# Shaping a nanobody against a Pseudomonas short-chain dehydrogenase

The starting design is a 123-residue nanobody set against a helical surface on a sequence from a Pseudomonas short-chain dehydrogenase. Every structure and outcome here comes from computer prediction, with nothing measured in the lab.

Target sequence: MVPNLDSETLLANASQDLASVQALTVHLAFEVDGSHRDVALGICRILEGVQLMVDRMLDLYEVPEPE

Starting nanobody: QVQLQESGGGLVQAGGSLRLSCAASGQGFRVIAMGWFRQAPGKEREFVALITWRNGVTYYADSVQGRFTISRDNAETTVYLQMNSLKPEDTAVYYCAAIATDLTGNGPIYLYWGQGTQVTVSS

Predicted structure:
Amino acid sequence: MVPNLDSETLLANASQDLASVQALTVHLAFEVDGSHRDVALGICRILEGVQLMVDRMLDLYEVPEPE
Amino acid sequence: QVQLQESGGGLVQAGGSLRLSCAASGQGFRVIAMGWFRQAPGKEREFVALITWRNGVTYYADSVQGRFTISRDNAETTVYLQMNSLKPEDTAVYYCAAIATDLTGNGPIYLYWGQGTQVTVSS
């Protein structure tokens, strides 16, 4: 088993799932009001941060291009 | 703060098409997601479509799936709704909505609504 290929595939799948969960949470934030909306928006903030971390790790598998 | 300006509404015959636009403007903001909602007279506002900004993930209400397409232009901070195969029941005021935060991404997240644009589909 090639650990880097497995890790990259897992991270890519996690990134896609996080993006999908973020979209569902955004939909919830649009549909609710008051304190429930504040909770949904708080979840959106956390998901955005985790999404950035995962996507940054995926960037480590990308070959740098010359200027 | 963020201001949302819709455009592109109008009168069209059934089977026709319209393209709505919504531009977000303001000082120091980052969009997390944008979407479209609609409200017909005497009815509750209903979800139409949304798109996430980072990854471009889309969702549609069942009633518009396959007929409407949401898209984004990150450079112009603008969301679009291409509406095809329009039906009289699509007649409504269409509202743009956005979820945005500050440039750091660490500030609070706020929900913004536009003023609405009228879409009328005649038989």
């Amino acid at each position: 088993m090639v650990p880097n290929l497995d890790s990259e595939t897992l991270l890519a799948n996690a990134s896609q799932d996080l993006a999908s969960v973020q979209a569902l949470t955004v939909h919830l934030a649009f549909e609710v009001d008051g304190s429930h909306r504040d909770v949904a928006l708080g979840i959106c903030r956390i998901l955005e941060g985790v999404q950035l971390m995962v996507d940054r790790m995926l960037d480590l598998y990308e070959v740098p291009e010359p200027e | 703060q963020v201001q949302l300006q819709e455009s592109g509404g109008g009168l069209v015959q059934a089977g026709g098409s319209l393209r709505l636009s919504c531009a977000a403007s303001g000082q120091g903001f980052r969009v997390i997601a944008m979407g479209w909602f609609r409200q017909a007279p005497g009815k509750e506002r209903e979800f139409v479509a949304l798109i996430t900004w980072r990854n471009g993930v889309t969702y549609y209400a069942d009633s518009v799936q396959g007929r409407f397409t949401i898209s984004r232009d990150n450079a112009e901070t603008t969301v679009y709704l291409q509406m095809n195969s329009l039906k009289p029941e699509d007649t409504a005021v269409y509202y743009c909505a956005a979820i945005a935060t500050d440039l750091t991404g660490n500030g609070p997240i706020y929900l913004y609504w536009g003023q609405g644009t009228q879409v009328t589909v005649s038989s």

Numbering runs sequentially along each chain, with no antibody scheme. Target residues are labelled as such, and all others belong to the nanobody.

Framework residues F37 and F47 rest on target F30 and H27, respectively. In CDR1, A33 meets target V26, while CDR2 covers target A19 and A23 and extends R54 to target E48. CDR3 lays I99, I109 and L111 across target F30, L41 and their neighbours, and its backbone hydrogen-bonds to target R45. This design is the current lead until another outperforms it.

## 1. What do N55G and N106D do?

Prediction: computed binding stays about level.

In CDR2, glycine gives up the contact of N55 with target A19. In CDR3, D106 only grazes target R45, losing a backbone hydrogen bond. A new salt bridge from R30 to target E48 may compensate.

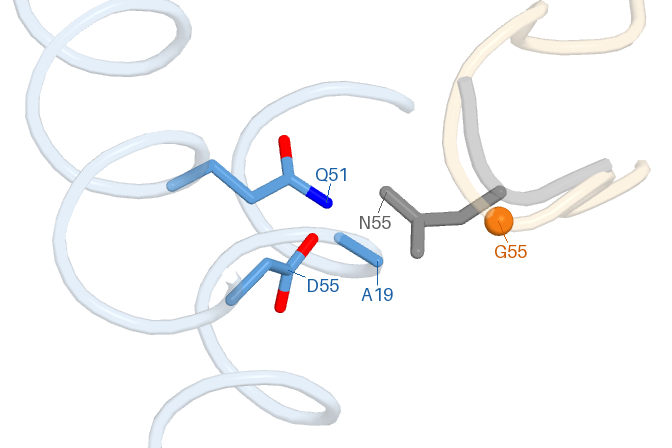
N55G near target A19, Q51 and D55, with the old side chain gray, the new one orange and target residues blue. Here and below, any dashes link polar atoms that lie close in one sampled model; some don't hold up in repeat predictions, and the text doesn't count them.

## 2. How do A98R and G107D fare in CDR3?

Prediction: there is little change in computed binding.

Position 98 skims target F30 as either residue. D107 forms no salt bridge with nearby target R45, and the backbone bonds from positions 105 and 107 to that arginine disappear. R30 again pairs with target E48, possibly offsetting the loss.

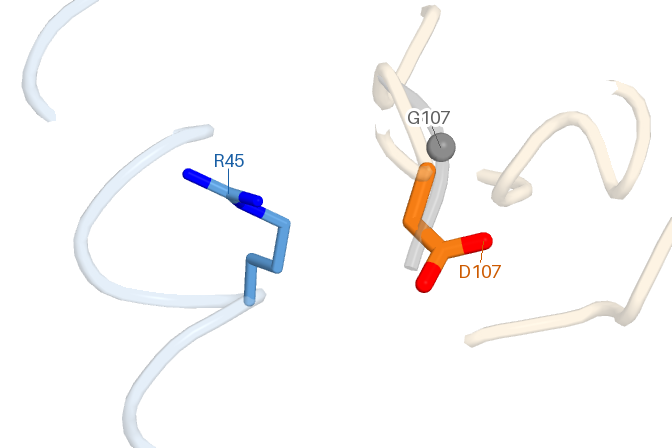
G107D beside target R45.

## 3. What comes of A33V with A98L?

Prediction: computed binding goes down.

V33 meets target V26 as alanine did, while L98 finds no lasting partner. Despite added packing elsewhere, R54 loses target E48 and Q51, and V57 leaves target A23. The extra bulk may nudge CDR2 out of place.

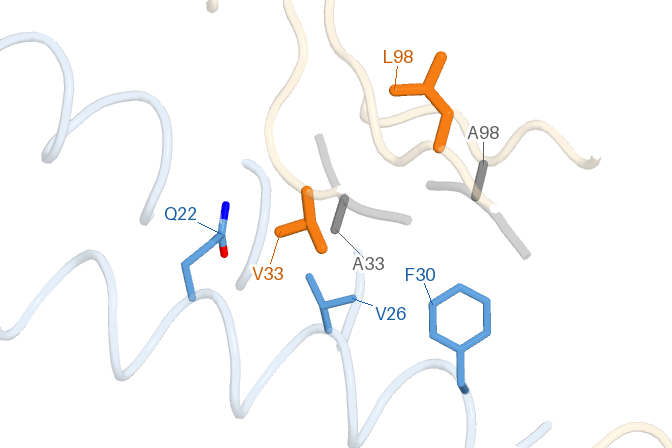
A33V and A98L with target Q22, V26 and F30.

## 4. What about the aromatic pair A33F and Y59W?

Prediction: computed binding goes down sharply.

No reliable complex emerges, so the new contacts are unknown. A33 sits directly against target V26, whereas Y59 in CDR2 has no settled contact. Crowding at position 33 is a plausible cause, though the tryptophan may contribute.

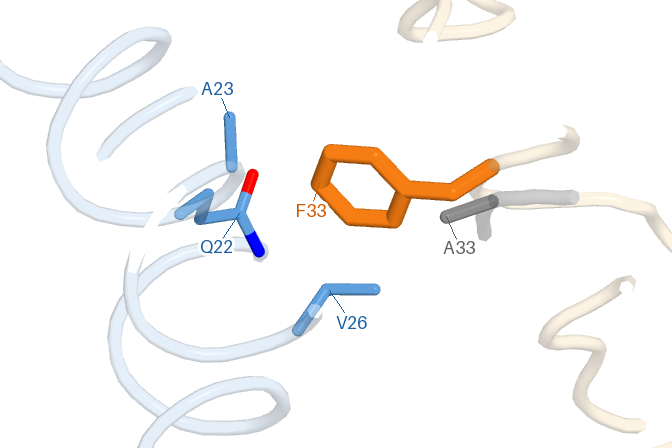
A33F near target Q22, A23 and V26.

## 5. How do the charge changes R54E and Y59K play out?

Prediction: computed binding holds roughly steady.

E54 abandons target E48, Q51 and L52, as one might expect of an acid facing an acid. However, K59 packs against target L24 and H27, hydrogen-bonding to the histidine, and R30 takes over the bridge to target E48. Gains and losses appear to cancel.

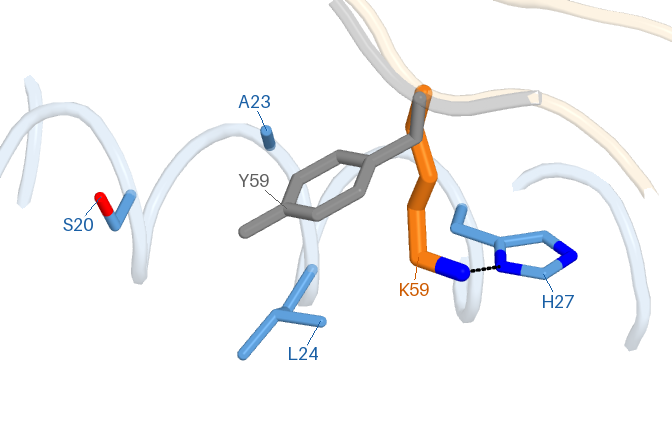
Y59K among target S20, A23, L24 and H27.

## 6. What happens with I109V and L111M?

Prediction: computed binding goes up, and this becomes the current lead.

The shorter V109 keeps target L41 and R45 but releases target C44. Flexible M111 covers target F30 and R37, as leucine did. Elsewhere, I32 reaches target Q22 and L50 reaches target V26, while a few contacts lapse. These CDR3 substitutions may together let the nanobody settle more comfortably.

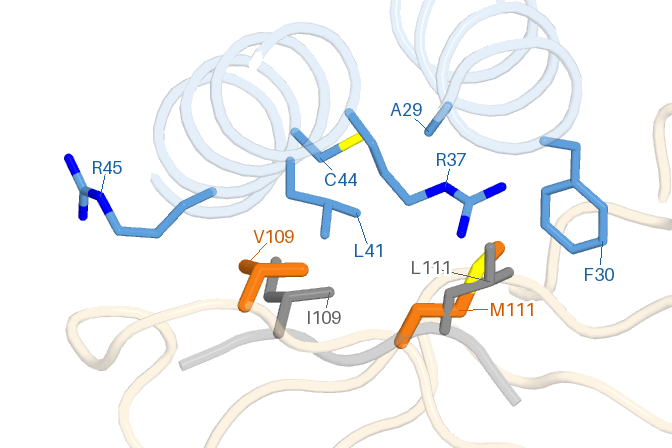
L111M and I109V with target A29, F30, R37, L41, C44 and R45.

## 7. Where do G35R and R54Y take the design?

Prediction: computed binding goes down steeply.

The variant has no dependable pose. G35 lies at the edge of target F30, where a long, charged side chain would probably fit poorly. Tyrosine also cannot reproduce the salt bridges R54 makes in the current lead to target E48 and D55.

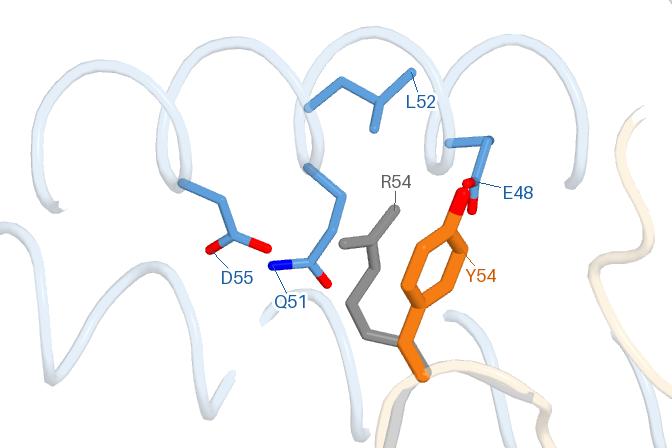
R54Y, laid onto the earlier design's pose, with target E48, Q51, L52 and D55.

## 8. What is the effect of G35E, N55S, N106G and V109I?

Prediction: computed binding goes down by a wide margin.

E35 presses a carboxylate against target V26 and F30, a likely costly place for charge. S55 and G106 make little or no contact, and I109 trades target L41 for C44. I99 also loses target L41, and R54 its bridge to target E48. No single substitution can be assigned the blame.

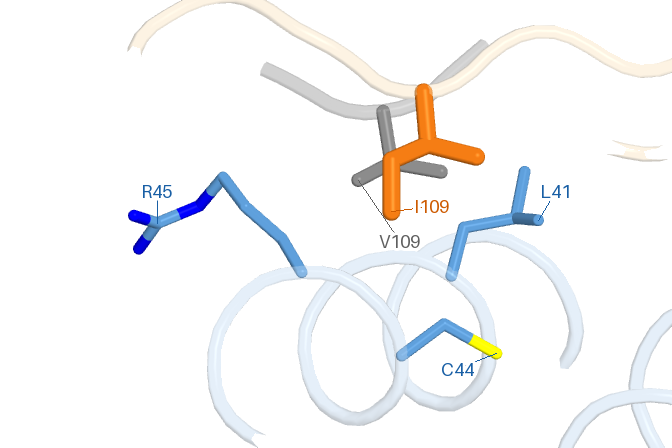
V109I beside target L41, C44 and R45.

## 9. How does A33V do alongside Y59L?

Prediction: computed binding goes down.

L59 retains the tyrosine's contacts with target A23 and H27 and adds target L24. V33 still touches target V26, but I99 slips off target L41 and, as in trial 3, R54 loses its bridge to target E48. The repeat suggests that even valine is too bulky at position 33.

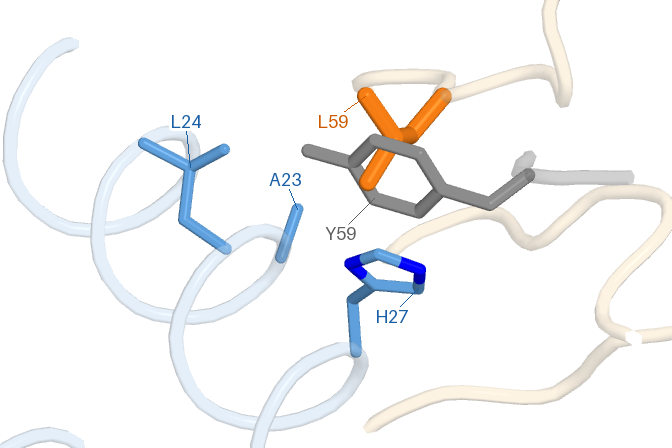
Y59L with target A23, L24 and H27.

## 10. What follows from L50Q, R54F, A97L and I99N?

Prediction: there is a large drop in computed binding.

No convincing pose is found. In the current lead, L50, A97 and I99 all meet target F30. Making L50 and I99 polar while enlarging A97 probably disrupts this nonpolar cluster, and F54 removes a charge partner for target E48 and D55.

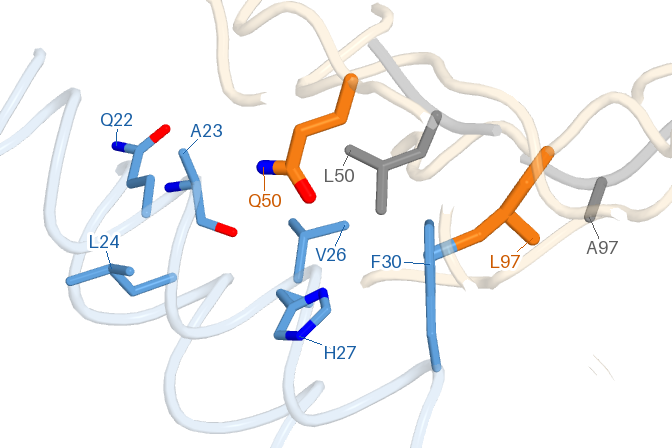
L50Q and A97L with target Q22, A23, L24, V26, H27 and F30.

## 11. What do R54Y, V57A, G107L and V109K bring?

Prediction: computed binding goes far down.

With the placement uncertain, only the old contacts offer clues. The substitutions remove the charge of R54, shrink the side chain on target A23 and replace a flexible CDR3 glycine. They also put lysine where valine packs against target L41 and positively charged R45.

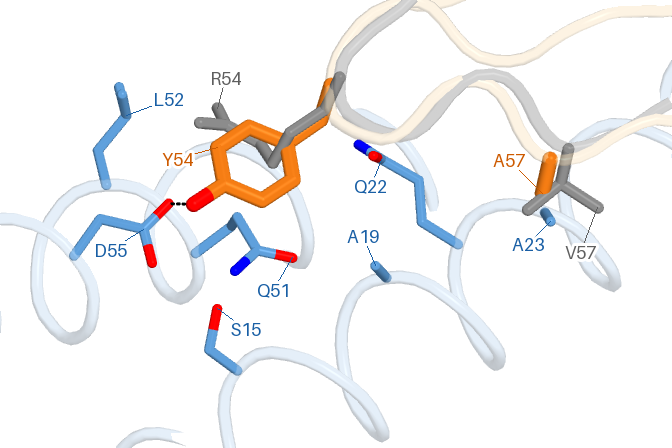
R54Y and V57A with target S15, A19, Q22, A23, Q51, L52 and D55.

## 12. How does the design respond to V57I and P108A?

Prediction: computed binding goes up, making this the current lead.

I57 offers target A23 a slightly larger nonpolar surface than valine. A108 brushes target R45, where proline had no regular contact. Snugger CDR2 packing or a freer CDR3 backbone could help, but the contacts change too little to explain the gain.

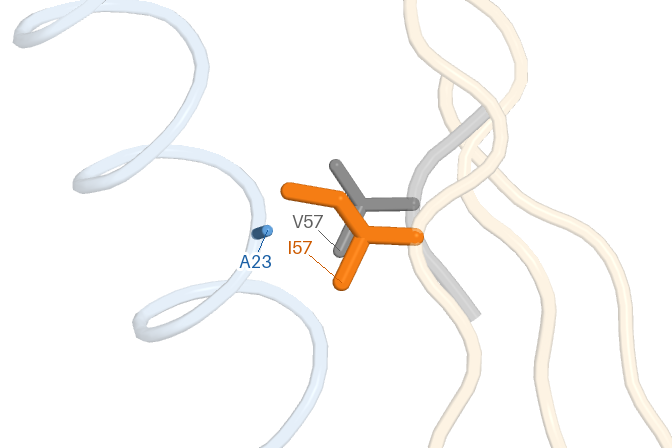
V57I against target A23.

## 13. What results from I32G, T52A, I99R and N106L?

Prediction: computed binding goes down heavily.

The complex cannot be placed with confidence. G32 and A52 trim side chains that rest on target Q22 and A23, while position 106 was only lightly engaged. R99 is a strong suspect, bringing charge to a position surrounded by nonpolar target V26, F30 and L41.

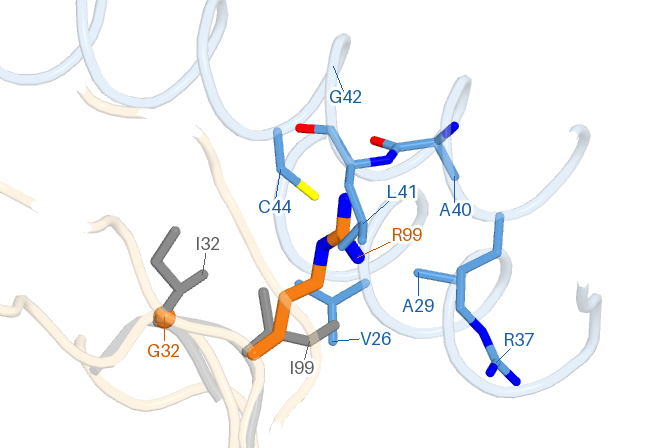
I99R and I32G, laid onto the earlier design's pose, with target V26, A29, R37, A40, L41, G42 and C44.

## 14. What about N106D with Y110N?

Prediction: computed binding is essentially unchanged.

D106 gains a backbone hydrogen bond to target R45, and I32 adds packing with target E48. Position 110 in CDR3 stays at the fringe of target L41. Those extra contacts are not enough to displace the current lead.

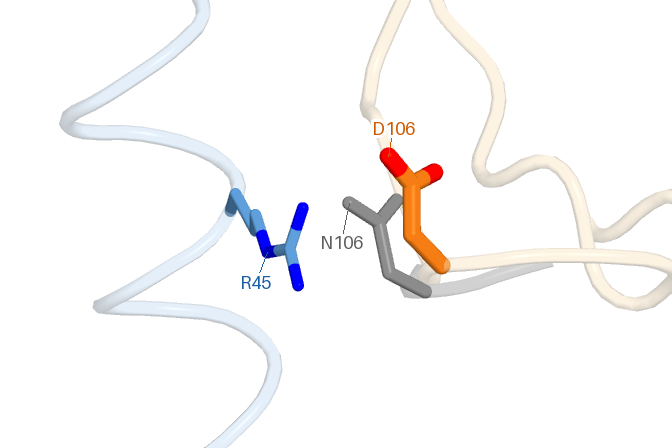
N106D next to target R45.

## 15. How do L50I, T52R, I57L and Y110H perform?

Prediction: computed binding goes down a long way.

I50 keeps target H27 but loses target V26 and F30. R52 shifts from target A23 to Q22, L57 leaves target A23, and H110 remains peripheral. Framework F47 also comes off target F30. CDR2 seems sensitive to side-chain shape, since two of its substitutions merely swap isomers.

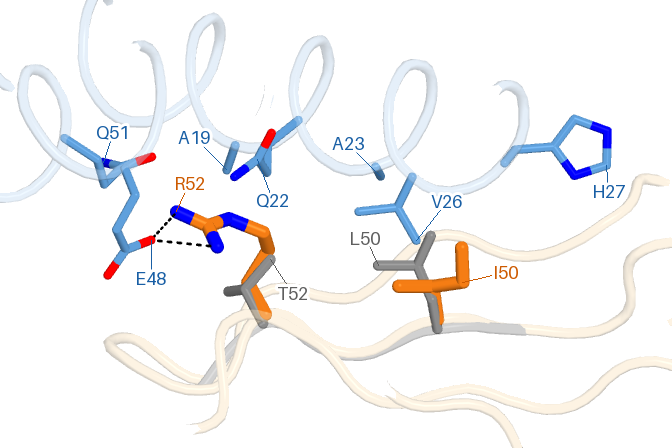
L50I and T52R, with the old binder laid onto the new pose, near target A19, Q22, A23, V26, H27, E48 and Q51.

## 16. What do R30G and V109I change?

Prediction: computed binding goes down.

In the current lead, R30 of CDR1 packs against target E48 and forms a salt bridge with it, and glycine forfeits both. I109 touches the same target L41, C44 and R45 that valine now does. The missing arginine is the more visible explanation, although this also reverses part of trial 6.

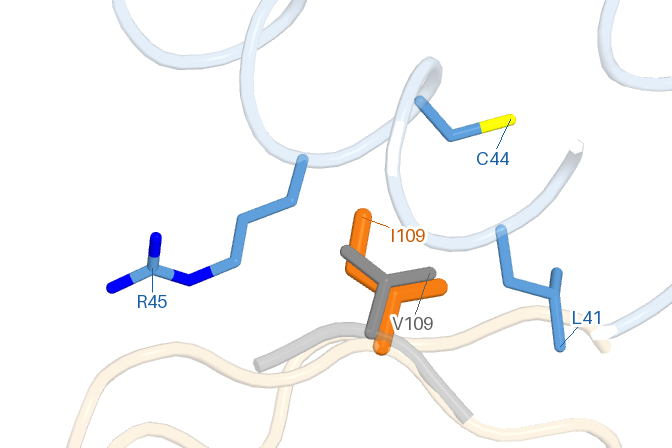
V109I with target L41, C44 and R45.

## 17. What happens with the acidic pair A33E and G35D?

Prediction: computed binding goes down drastically.

No trustworthy pose remains. The original small CDR1 residues face target V26 and F30. Carboxylates there would need extra room and would shed water without an obvious charge partner, which could explain the result.

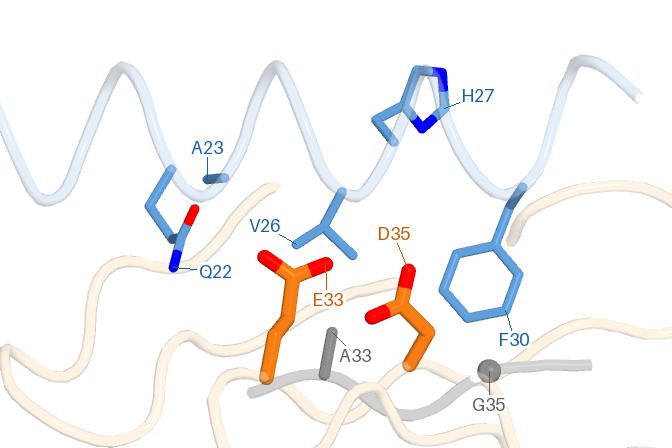
A33E and G35D with target Q22, A23, V26, H27 and F30.

## 18. How do R30H and A97S turn out?

Prediction: computed binding stays much the same.

H30 replaces the salt bridge to target E48 with a hydrogen bond and still packs against it. S97 loosens contact with target F30 at little apparent cost. Alongside trial 16, this suggests that position 30 benefits from a polar partner for target E48, without requiring arginine.

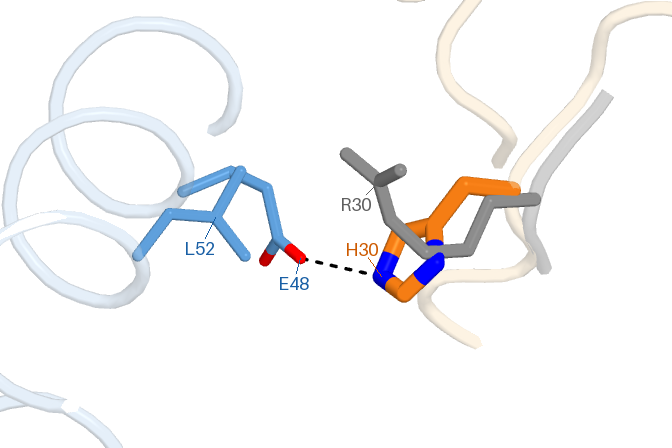
R30H near target E48 and L52.

## 19. What comes of N55D, T101M, N106D and Y110H?

Prediction: computed binding goes up, and all four substitutions carry forward.

In CDR3, T101 only grazed target E48, whereas the longer M101 packs along target R45 and E48, whose side chains have nonpolar stems. D106 makes its backbone bond to target R45, while D55 and H110 stay marginal. Since N106D brought no gain in trials 1 and 14, M101 is an appealing explanation, but it is never tested alone.

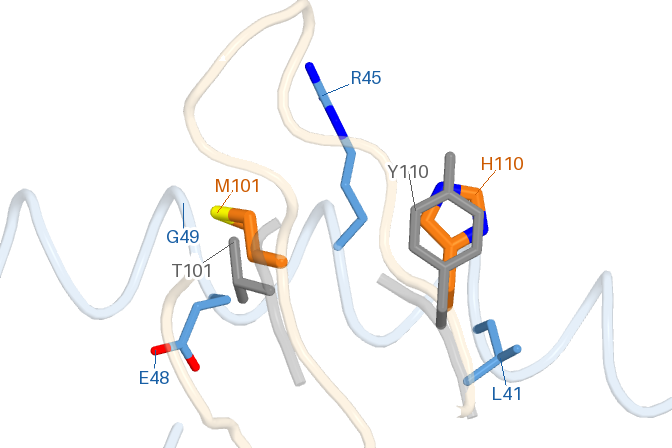
T101M and Y110H with target L41, R45, E48 and G49.

## The resulting design

The best design overall comes from trial 19 and carries N55D, V57I, T101M, N106D, P108A, I109V, Y110H and L111M. Its modelled interface is confident, and its computed binding is far above that of the start.

Final nanobody: QVQLQESGGGLVQAGGSLRLSCAASGQGFRVIAMGWFRQAPGKEREFVALITWRDGITYYADSVQGRFTISRDNAETTVYLQMNSLKPEDTAVYYCAAIAMDLTGDGAVHMYWGQGTQVTVSS

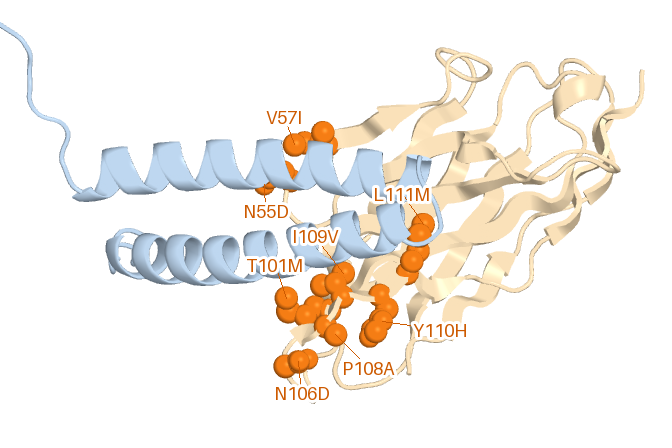
The final complex, with the target pale blue, the nanobody pale orange and side chains that differ from the start as orange spheres.

## What this target wants

The predictions favor nonpolar cover for target V26, F30 and L41, supplied by F37, F47, L50, I99, V109 and M111. Between these larger residues, they favor small ones: alanine at 33, glycine at 35, and alanine or serine at 97. T52, I57 and Y59 provide a close fit over target A23.

Around that core, the predictions favor arginine or histidine at 30 facing target E48, with methionine at 101 lying along target R45 and E48. R54 ends up bridging to target D55, though its loss can apparently be offset. Positions 55, 106 and 110 look more permissive.

The main things to avoid are bulk or charge at 33 and 35, polar replacements at 50 and 99, and wholesale reshaping of CDR2. Each warning rests on combined substitutions, so it is firmer as a pattern than as a rule for any one residue.